Mutational analysis of a minibinder against a Bacteroidota helix-turn-helix transcriptional regulator

The target was a helix-turn-helix transcriptional regulator from Bacteroidota, or possibly one domain of it.

Target sequence: MEKHKEEKLKKFGLHIKKLRTELNLSQDNVALNSDKLIKATISEIENGKRNLSFTTLLDLAKGLGKHPRELLDFDFETYYDELDSADNSEKK

Starting binder sequence: SSVREIVIRNTNSPRGLARGARELLEMADELEAEGDEELAEEIEDIRDMAEEMADIAEDLMEEYKGGGDEEELRETLRLVLFFLLFLA

Folding the sequences together gives this model.
């Protein structure tokens, strides 16, 4: 797997983890609500360790109770801004 | 890039996705024939994209072979487009 693809998958995984935790869902909850996902697969996705297929995207969205477009609706620029804000908050 | 153009131009029907996959494979073959070892990772990514497009095309052709819900297919193809552009 190429380095830039690994970075994209890691950022995607962080976005998925953010969505899941905002919904107060465990990885087991997401797996239960999906057709085929298991907790281990969800963990791999969240850590950027698994290549993403379209069918997995759809099942993950089902598990989260979200429209699949919401899983792709993240902005690298916005993501970087959130990391910067967290660092600044800790200093104050 | 040429990959993003192929994706955009072809992600308008399941048959279009299959055509796009073939176009990407041709691009990968042409790049490989140039013999530039620095392109090896790009070539692999192009082939991976082609495989995903072909898989999606096969799934959608089977799911919608009786015509199906045209609005649902259109929405799905738009989502596929976003997904493929994310990968590109």
């Amino acid at each position: 797997m190429e380095k830039h693809k690994e970075e994209k998958l890691k950022k995607f995984g962080l976005h998925i983890k953010k969505l899941r935790t905002e919904l107060n869902l465990s990885q087991d909850n997401v797996a239960l609500n999906s057709d085929k996902l298991i907790k281990a697969t969800i963990s791999e996705i969240e850590n950027g360790k698994r290549n993403l297929s379209f069918t997995t995207l759809l099942d993950l969205a089902k598990g989260l109770g979200k429209h699949p477009r919401e899983l792709l609706d993240f902005d690298f620029e916005t993501y970087y801004d959130e990391l910067d804000s967290a660092d600044n908050s800790e200093k104050k | 890039s040429s990959v993003r153009e192929i994706v955009i131009r072809n992600t308008n029907s399941p048959r279009g996705l299959a055509r796009g996959a073939r176009e990407l494979l041709e691009m990968a073959d042409e790049l490989e024939a140039e013999g530039d070892e620095e392109l090896a990772e790009e070539i692999e990514d192009i082939r991976d994209m082609a495989e995903e497009m072909a898989d999606i095309a096969e799934d959608l052709m089977e799911e919608y072979k009786g015509g199906g819900d045209e609005e649902e297919l259109r929405e799905t193809l738009r989502l596929v487009l976003f997904f493929l552009l994310f990968l590109a």

All structures and binding outcomes described here were predicted computationally, and none came from an experiment.

The first variant, Glu52Leu/Asp59Pro/Ala88Leu, caused the modelled interface to deteriorate relative to the starting binder, which remained the template. In binder helix 3, Glu52 had rested against target Ser53 and hydrogen-bonded to the backbone of target Phe54, a bond the leucine side chain cannot make. Pro59 lost a marginal contact and may have strained the same helix. The binder shifted, and its terminal Leu88 formed a backbone hydrogen bond to target His4, apparently too little to compensate.

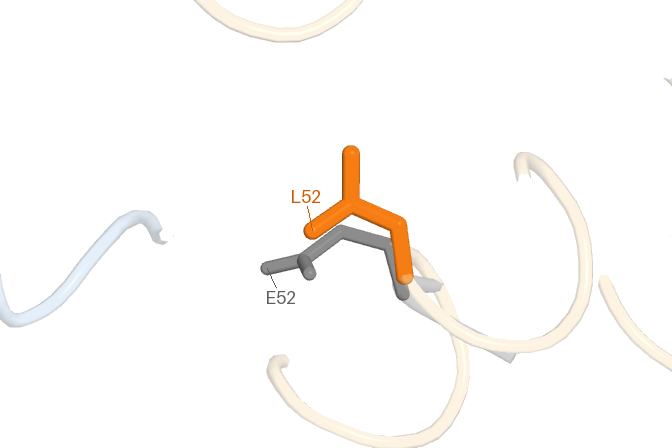
Glu52Leu, with the old binder superposed on the new pose, the old side chain gray and the new one orange; target residues, blue elsewhere, were too distant to draw. Throughout, dashed lines are the polar contacts of just the one model drawn; the text follows the consensus of the predictions, so the two can differ.

With Leu79Ile/Phe83Leu, both in helix 4, the modelled interface deteriorated sharply. The Phe83 ring had covered target Leu52, Ser53, Phe54 and Leu57, whereas the smaller leucine reached only Leu52 and Phe54. Ile79 left target Phe54 and Arg69 to lie against His67 and Pro68. Poorer coverage of this largely hydrophobic patch probably outweighed a new salt bridge between binder Glu75 and target Arg69.

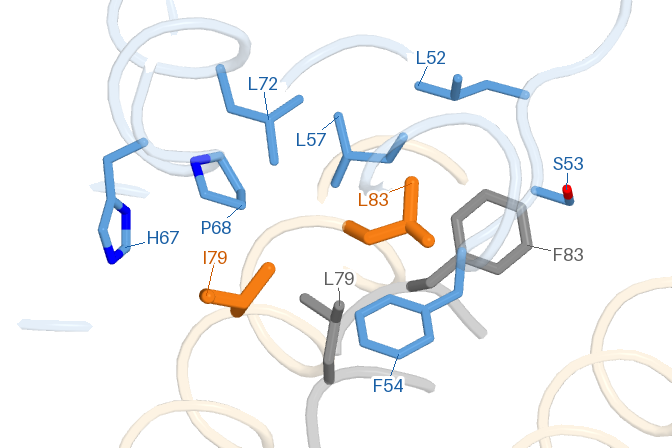
Phe83Leu and Leu79Ile among target residues including Leu52, Phe54, Leu57 and Pro68.

Glu41Val/Arg78Gln/Phe83His also made the modelled interface deteriorate. His83 stayed against target Ser53 and Phe54 and hydrogen-bonded to the Phe54 backbone, but the more polar ring lost target Leu52 and Leu57. Binder positions 41 and 78 had little or no target contact before or after, making position 83 the likeliest cause, although it was not isolated.

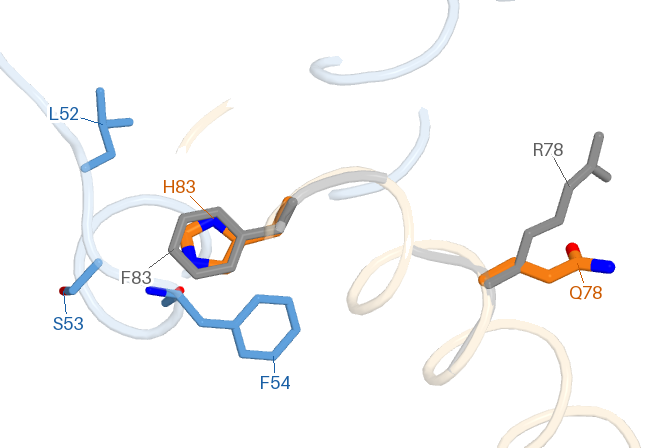
Phe83His and Arg78Gln with target Leu52, Ser53 and Phe54, the old binder superposed on the new pose.

Leu79Ile/Phe86Ile left the modelled interface essentially unchanged in quality, and the template was retained. Near the end of helix 4, Phe86 had contacted target Lys8, Phe12 and Phe74; isoleucine settled against Phe74 and Phe76. As the binder moved, its Leu85 took over the backbone hydrogen bond to target Lys8 and its Glu75 paired with target Arg69. Ile79 kept target Phe54 this time, and its tolerance here suggested that Phe83Leu had been the more damaging mutation in the second variant.

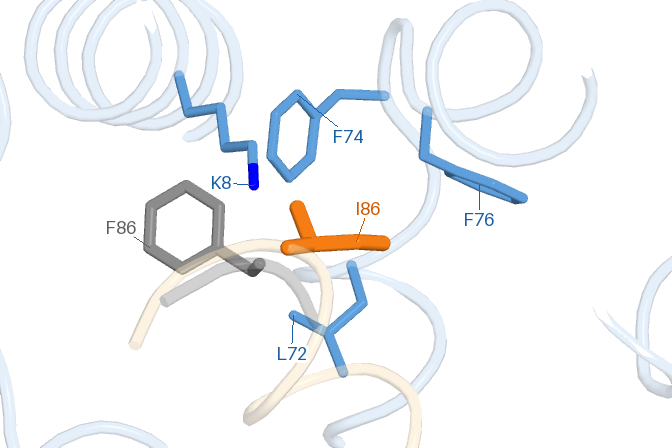
Phe86Ile with target Lys8, Leu72, Phe74 and Phe76, the old binder superposed on the new pose.

The single mutation Glu41Pro improved the modelled interface, and this variant became the template. In helix 3, Glu41 had only grazed target Glu2, whereas proline sat against target Met1. Exchanging a carboxylate for a compact nonpolar ring plausibly suited a target N-terminus that presented a methionine beside an acidic residue.

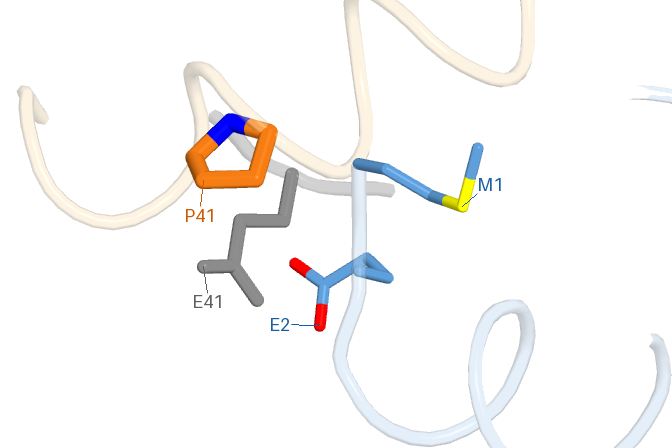
Glu41Pro beside target Met1 and Glu2.

Glu42Arg/Phe82Leu improved the modelled interface further, and both mutations were carried forward. In helix 3, Glu42 had held a negative charge close to target Glu2; arginine kept the contact and presumably relieved the repulsion. In helix 4, Leu82 packed against target Leu72, which phenylalanine had only brushed. Either change could have contributed.

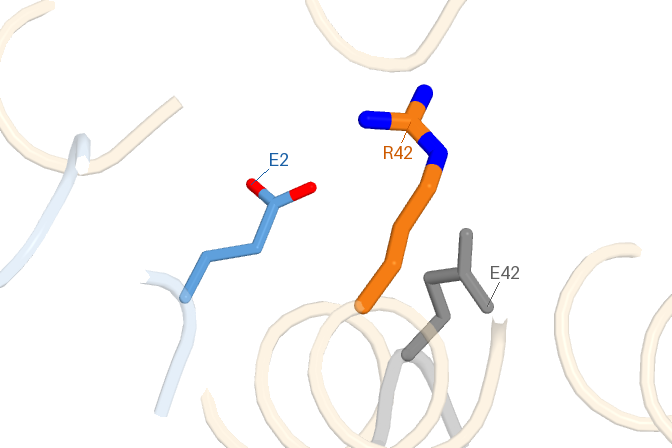
Glu42Arg beside target Glu2.

Asp45Tyr/Glu52Trp/Phe86Gln produced a large deterioration of the modelled interface. In helix 3, Tyr45 and Trp52 gave up hydrogen bonds to the backbones of target Glu2 and Phe54, respectively. Phe86 had been lodged among target Lys8, Leu9, Phe12, Leu72 and Phe76, a mostly nonpolar site probably ill suited to glutamine, which contacted only Phe74 and the Leu72 backbone. The binder also moved, separating its Pro41 and Arg42 from target Glu2.

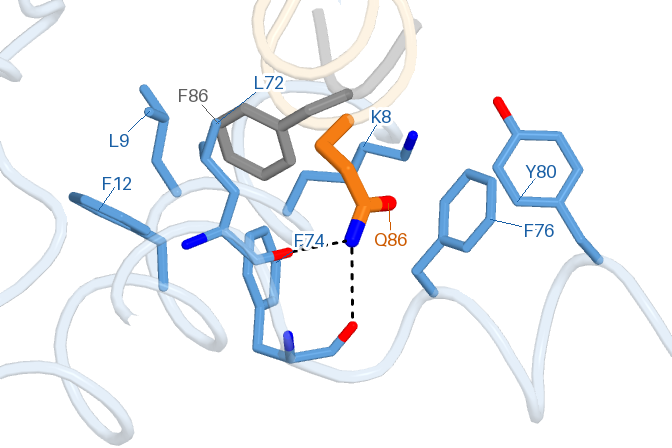
Phe86Gln among target residues including Leu9, Phe12, Leu72, Phe74 and Phe76.

With Glu38Ser/Asp45Asn/Leu87Gln, the modelled interface improved, giving a new template. Leu87, in helix 4, had made only glancing contacts, whereas glutamine hydrogen-bonded to target Lys5, Asn51 and the Leu52 backbone, and its own backbone also bonded to Lys5. Asn45 removed another negative charge near target Glu2 and traded a hydrogen bond to that residue's backbone for one to Lys5. Position 38, in helix 3, made no lasting contact in either form. The gain therefore seemed to come from better polar pairing.

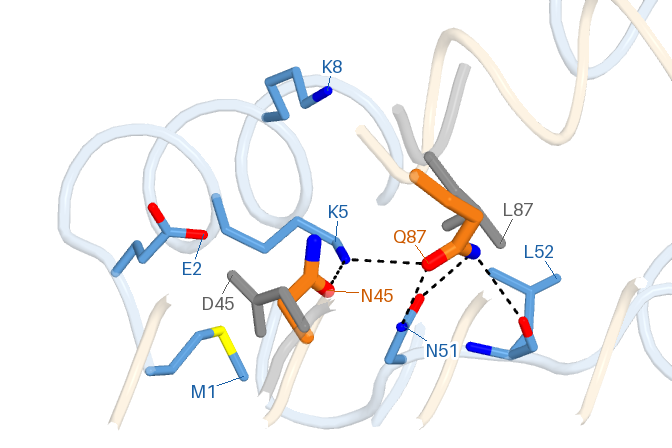
Leu87Gln and Asp45Asn with target Met1, Glu2, Lys5, Lys8, Asn51 and Leu52.

The reversion Gln87Leu, made alone, caused the modelled interface to deteriorate. The hydrogen bonds from this position to target Lys5, Asn51 and Leu52 disappeared, and in the altered pose binder Leu82 and Phe86 lost target Leu72 and Phe76, respectively. This isolated a contribution from Gln87, whose amide appeared to suit a site lined with polar groups.

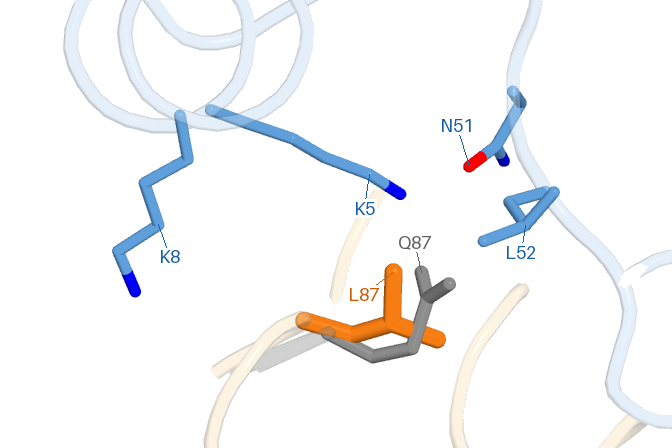
Gln87Leu with target Lys5, Lys8, Asn51 and Leu52.

Arg42Met/Glu52Asp likewise led to deterioration of the modelled interface. Neutral methionine could not maintain the salt bridge that Arg42 made with target Glu2 in the template. Asp52 preserved the charge of glutamate but lost the hydrogen bond to the target Phe54 backbone, probably because it is one methylene shorter. The two effects could not be separated.

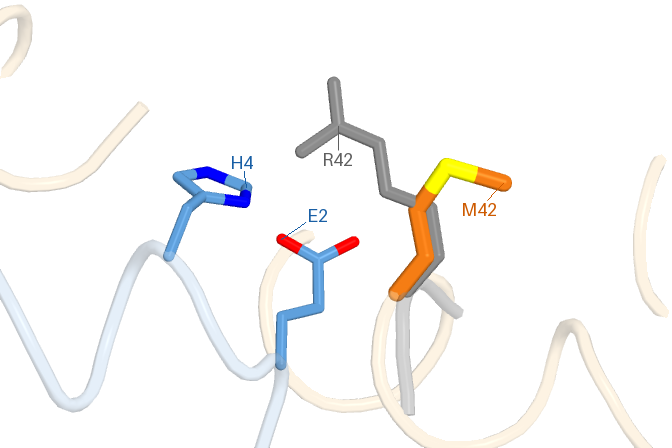
Arg42Met near target Glu2 and His4.

When Arg42Glu restored the original residue, the modelled interface deteriorated. Glutamate lay against target Met1 and no longer paired with Glu2, while binder Phe86 lost target Phe76. As a single mutation, this supported a benefit from Arg42 itself, most simply explained by charge complementarity.

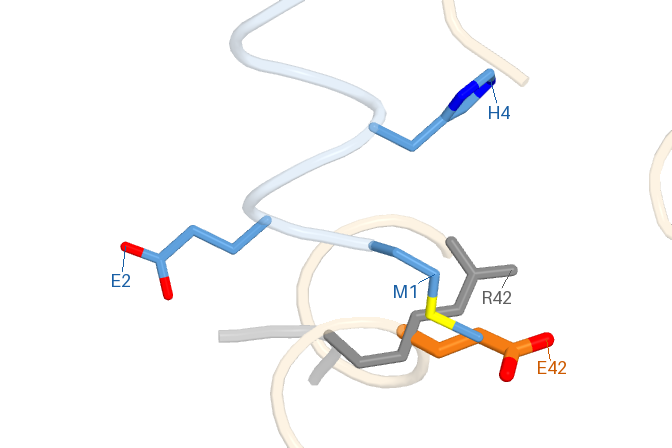
Arg42Glu near target Met1, Glu2 and His4.

Asn45Lys/Ile56Trp/Gln87Glu made the modelled interface deteriorate severely, and the binder could not be placed reliably. Only the former contacts offered clues. Asn45 and Gln87 had both hydrogen-bonded to target Lys5, and Ile56, in helix 3, had leaned on target Phe54. Lysine might have repelled Lys5, tryptophan might have crowded Phe54, and glutamate lacks the hydrogen-bond donor of the glutamine side chain.

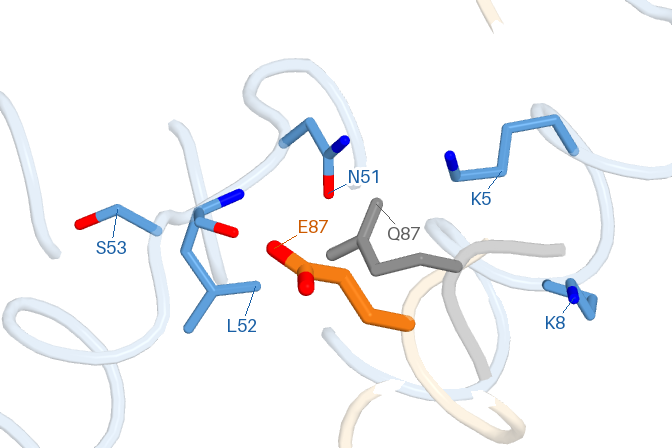
Gln87Glu, with the variant superposed on the earlier design's pose, beside target Lys5, Lys8, Asn51, Leu52 and Ser53.

For Pro41Ala/Met61Glu/Phe86Met, the outcome was a deterioration of the modelled interface. Ala41 only skimmed target Met1 and Glu2, against which proline had rested. Met86 retained target Phe12 and Phe74 but lost Lys8, Leu9, Leu72 and Phe76, and neighbouring binder Gln87 lost part of its hydrogen bonding. Position 61, in helix 3, stayed out of the interface, so looser packing at the other two sites was the more likely explanation.

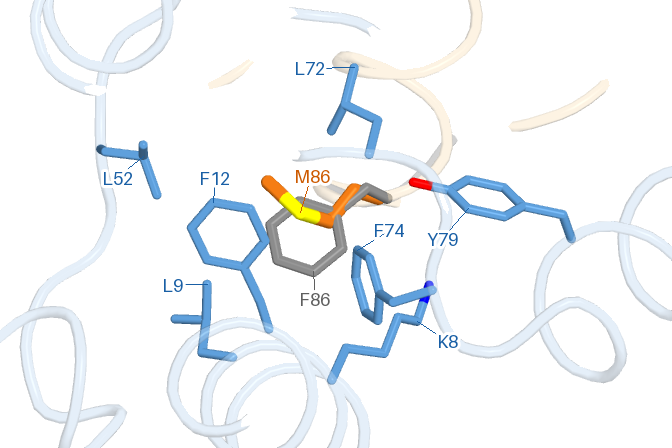
Phe86Met among target residues including Lys8, Leu9, Phe12, Leu72 and Phe74.

After Phe83Met/Leu85Thr, both in helix 4, the modelled interface deteriorated markedly. Met83 kept target Phe54 and Leu57 but lost Ser53. The Leu85 backbone had hydrogen-bonded to target Lys8, whereas Thr85 bonded to target Tyr80. The binder was repositioned and its Phe86 withdrew from target Leu72 and Phe76, suggesting that the damage spread beyond the mutated sites.

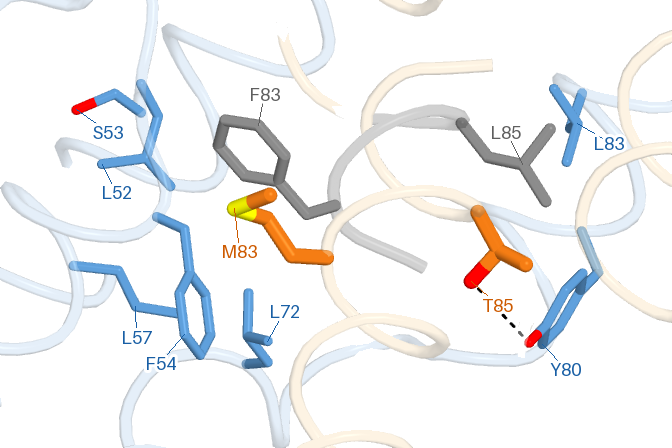
Phe83Met and Leu85Thr among target residues including Ser53, Phe54, Leu57 and Tyr80.

Leu79Tyr/Leu85Ala brought another large deterioration of the modelled interface. Tyr79 gained hydrogen bonds to target His67 and Arg69 but lost Pro68. Ala85 contacted target Leu83 instead of bonding to Lys8, and binder Leu82 and Phe86 lost target Leu72 and Phe76, respectively. The added hydrogen bonds apparently did not make up for poorer seating of helix 4.

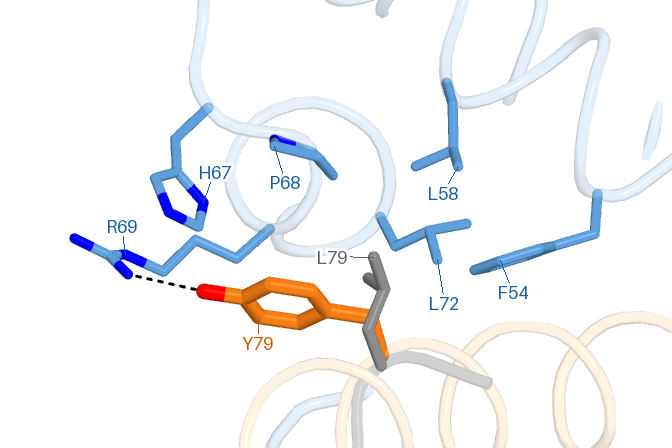
Leu79Tyr with target Phe54, Leu58, His67, Pro68, Arg69 and Leu72.

With Arg4Met/Glu52Leu/Leu79Phe, the modelled interface deteriorated greatly. Met4, in helix 1, gave up a salt bridge to target Glu82, and leucine at binder position 52 again forfeited the bond to the target Phe54 backbone. Binder Arg42 also lost its packing against target Glu2. Phe79 added target Leu57, Leu58 and Leu72 to the contacts leucine had made, but any benefit seemed to be outweighed by the losses elsewhere.

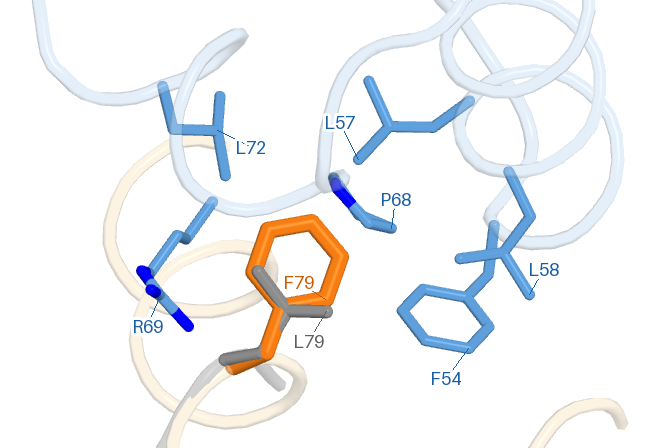
Leu79Phe with target Phe54, Leu57, Leu58, Pro68, Arg69 and Leu72.

Ile56Leu/Phe86His caused a steep deterioration of the modelled interface. Leu56 still touched target Phe54, as isoleucine had. His86, however, kept only target Leu72 and Phe74, losing Lys8, Leu9, Phe12 and Phe76, and binder Gln87 lost its bond to the target Leu52 backbone. As with glutamine earlier, a polar side chain in this hydrophobic site was the probable cause, though it was not tested alone.

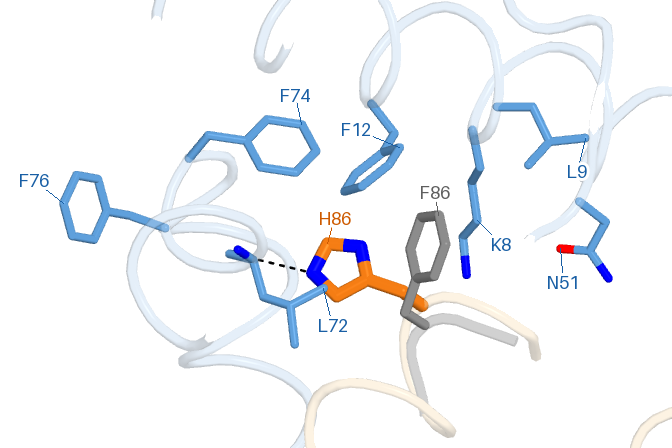
Phe86His among target residues including Lys8, Phe12, Leu72, Phe74 and Phe76.

Leu85Phe on its own made the modelled interface deteriorate. The ring lay against target Leu83, and the backbone hydrogen bond to target Lys8 was lost, as it had been with threonine and alanine. Binder Arg4 came near the similarly charged Lys8, and binder Phe86 lost target Phe76. The side chain at position 85 thus appeared to influence where the end of helix 4 sat.

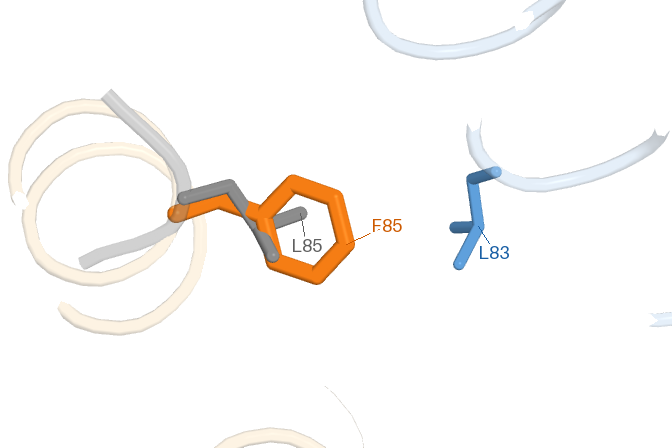
Leu85Phe beside target Leu83.

The best design overall was the template carrying Glu38Ser/Glu41Pro/Glu42Arg/Asp45Asn/Phe82Leu/Leu87Gln. Its modelled interface was greatly improved over that of the starting binder and was predicted with confidence.

Final binder sequence: SSVREIVIRNTNSPRGLARGARELLEMADELEAEGDESLAPRIENIRDMAEEMADIAEDLMEEYKGGGDEEELRETLRLVLLFLLFQA

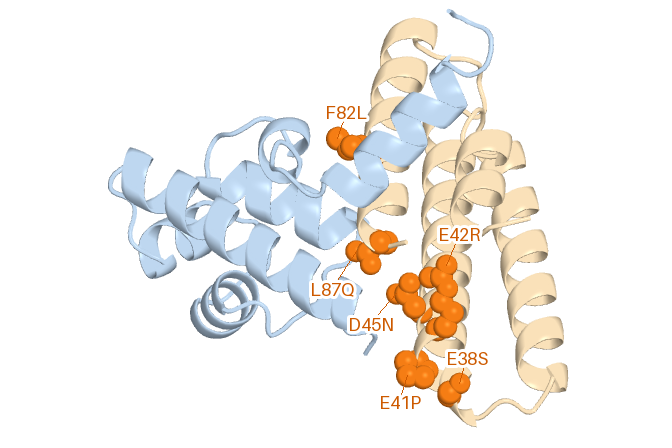
The whole final complex, with the target pale blue, the binder pale orange and side chains that differed from the start shown as orange spheres.

Taken together, the predictions favored a hydrophobic centre supplied mainly by binder helix 4. Phe83 covered target Ser53, Phe54 and Leu57, with binder Ile56, Leu79 and Val80 also gathered around Phe54, and binder Leu82 against target Leu72. Every variant that replaced Phe83 fared worse, although each carried other mutations. Binder Phe86 filled the site lined by target Leu9, Phe12, Leu72, Phe74 and Phe76. Isoleucine was tolerated at positions 79 and 86 together in the starting binder, whereas variants with an aromatic residue at 79 or a polar one at 86 fared much worse.

Around that centre, the predictions favored specific polar partners: glutamate at binder position 52 to reach the target Phe54 backbone, glutamine at 87 for target Lys5, Asn51 and Leu52, and arginine at 42 for target Glu2. They also favored proline at 41 against target Met1 and leucine at 85, whose backbone bonded to target Lys8. Binder Asn45 and Arg4 paired with target Lys5 and Glu82, respectively, though neither was tested alone. The changes to avoid, on these predictions, were acidic side chains near target Glu2, polar side chains in the hydrophobic sites, and nonpolar or shortened replacements for the hydrogen-bonding side chains.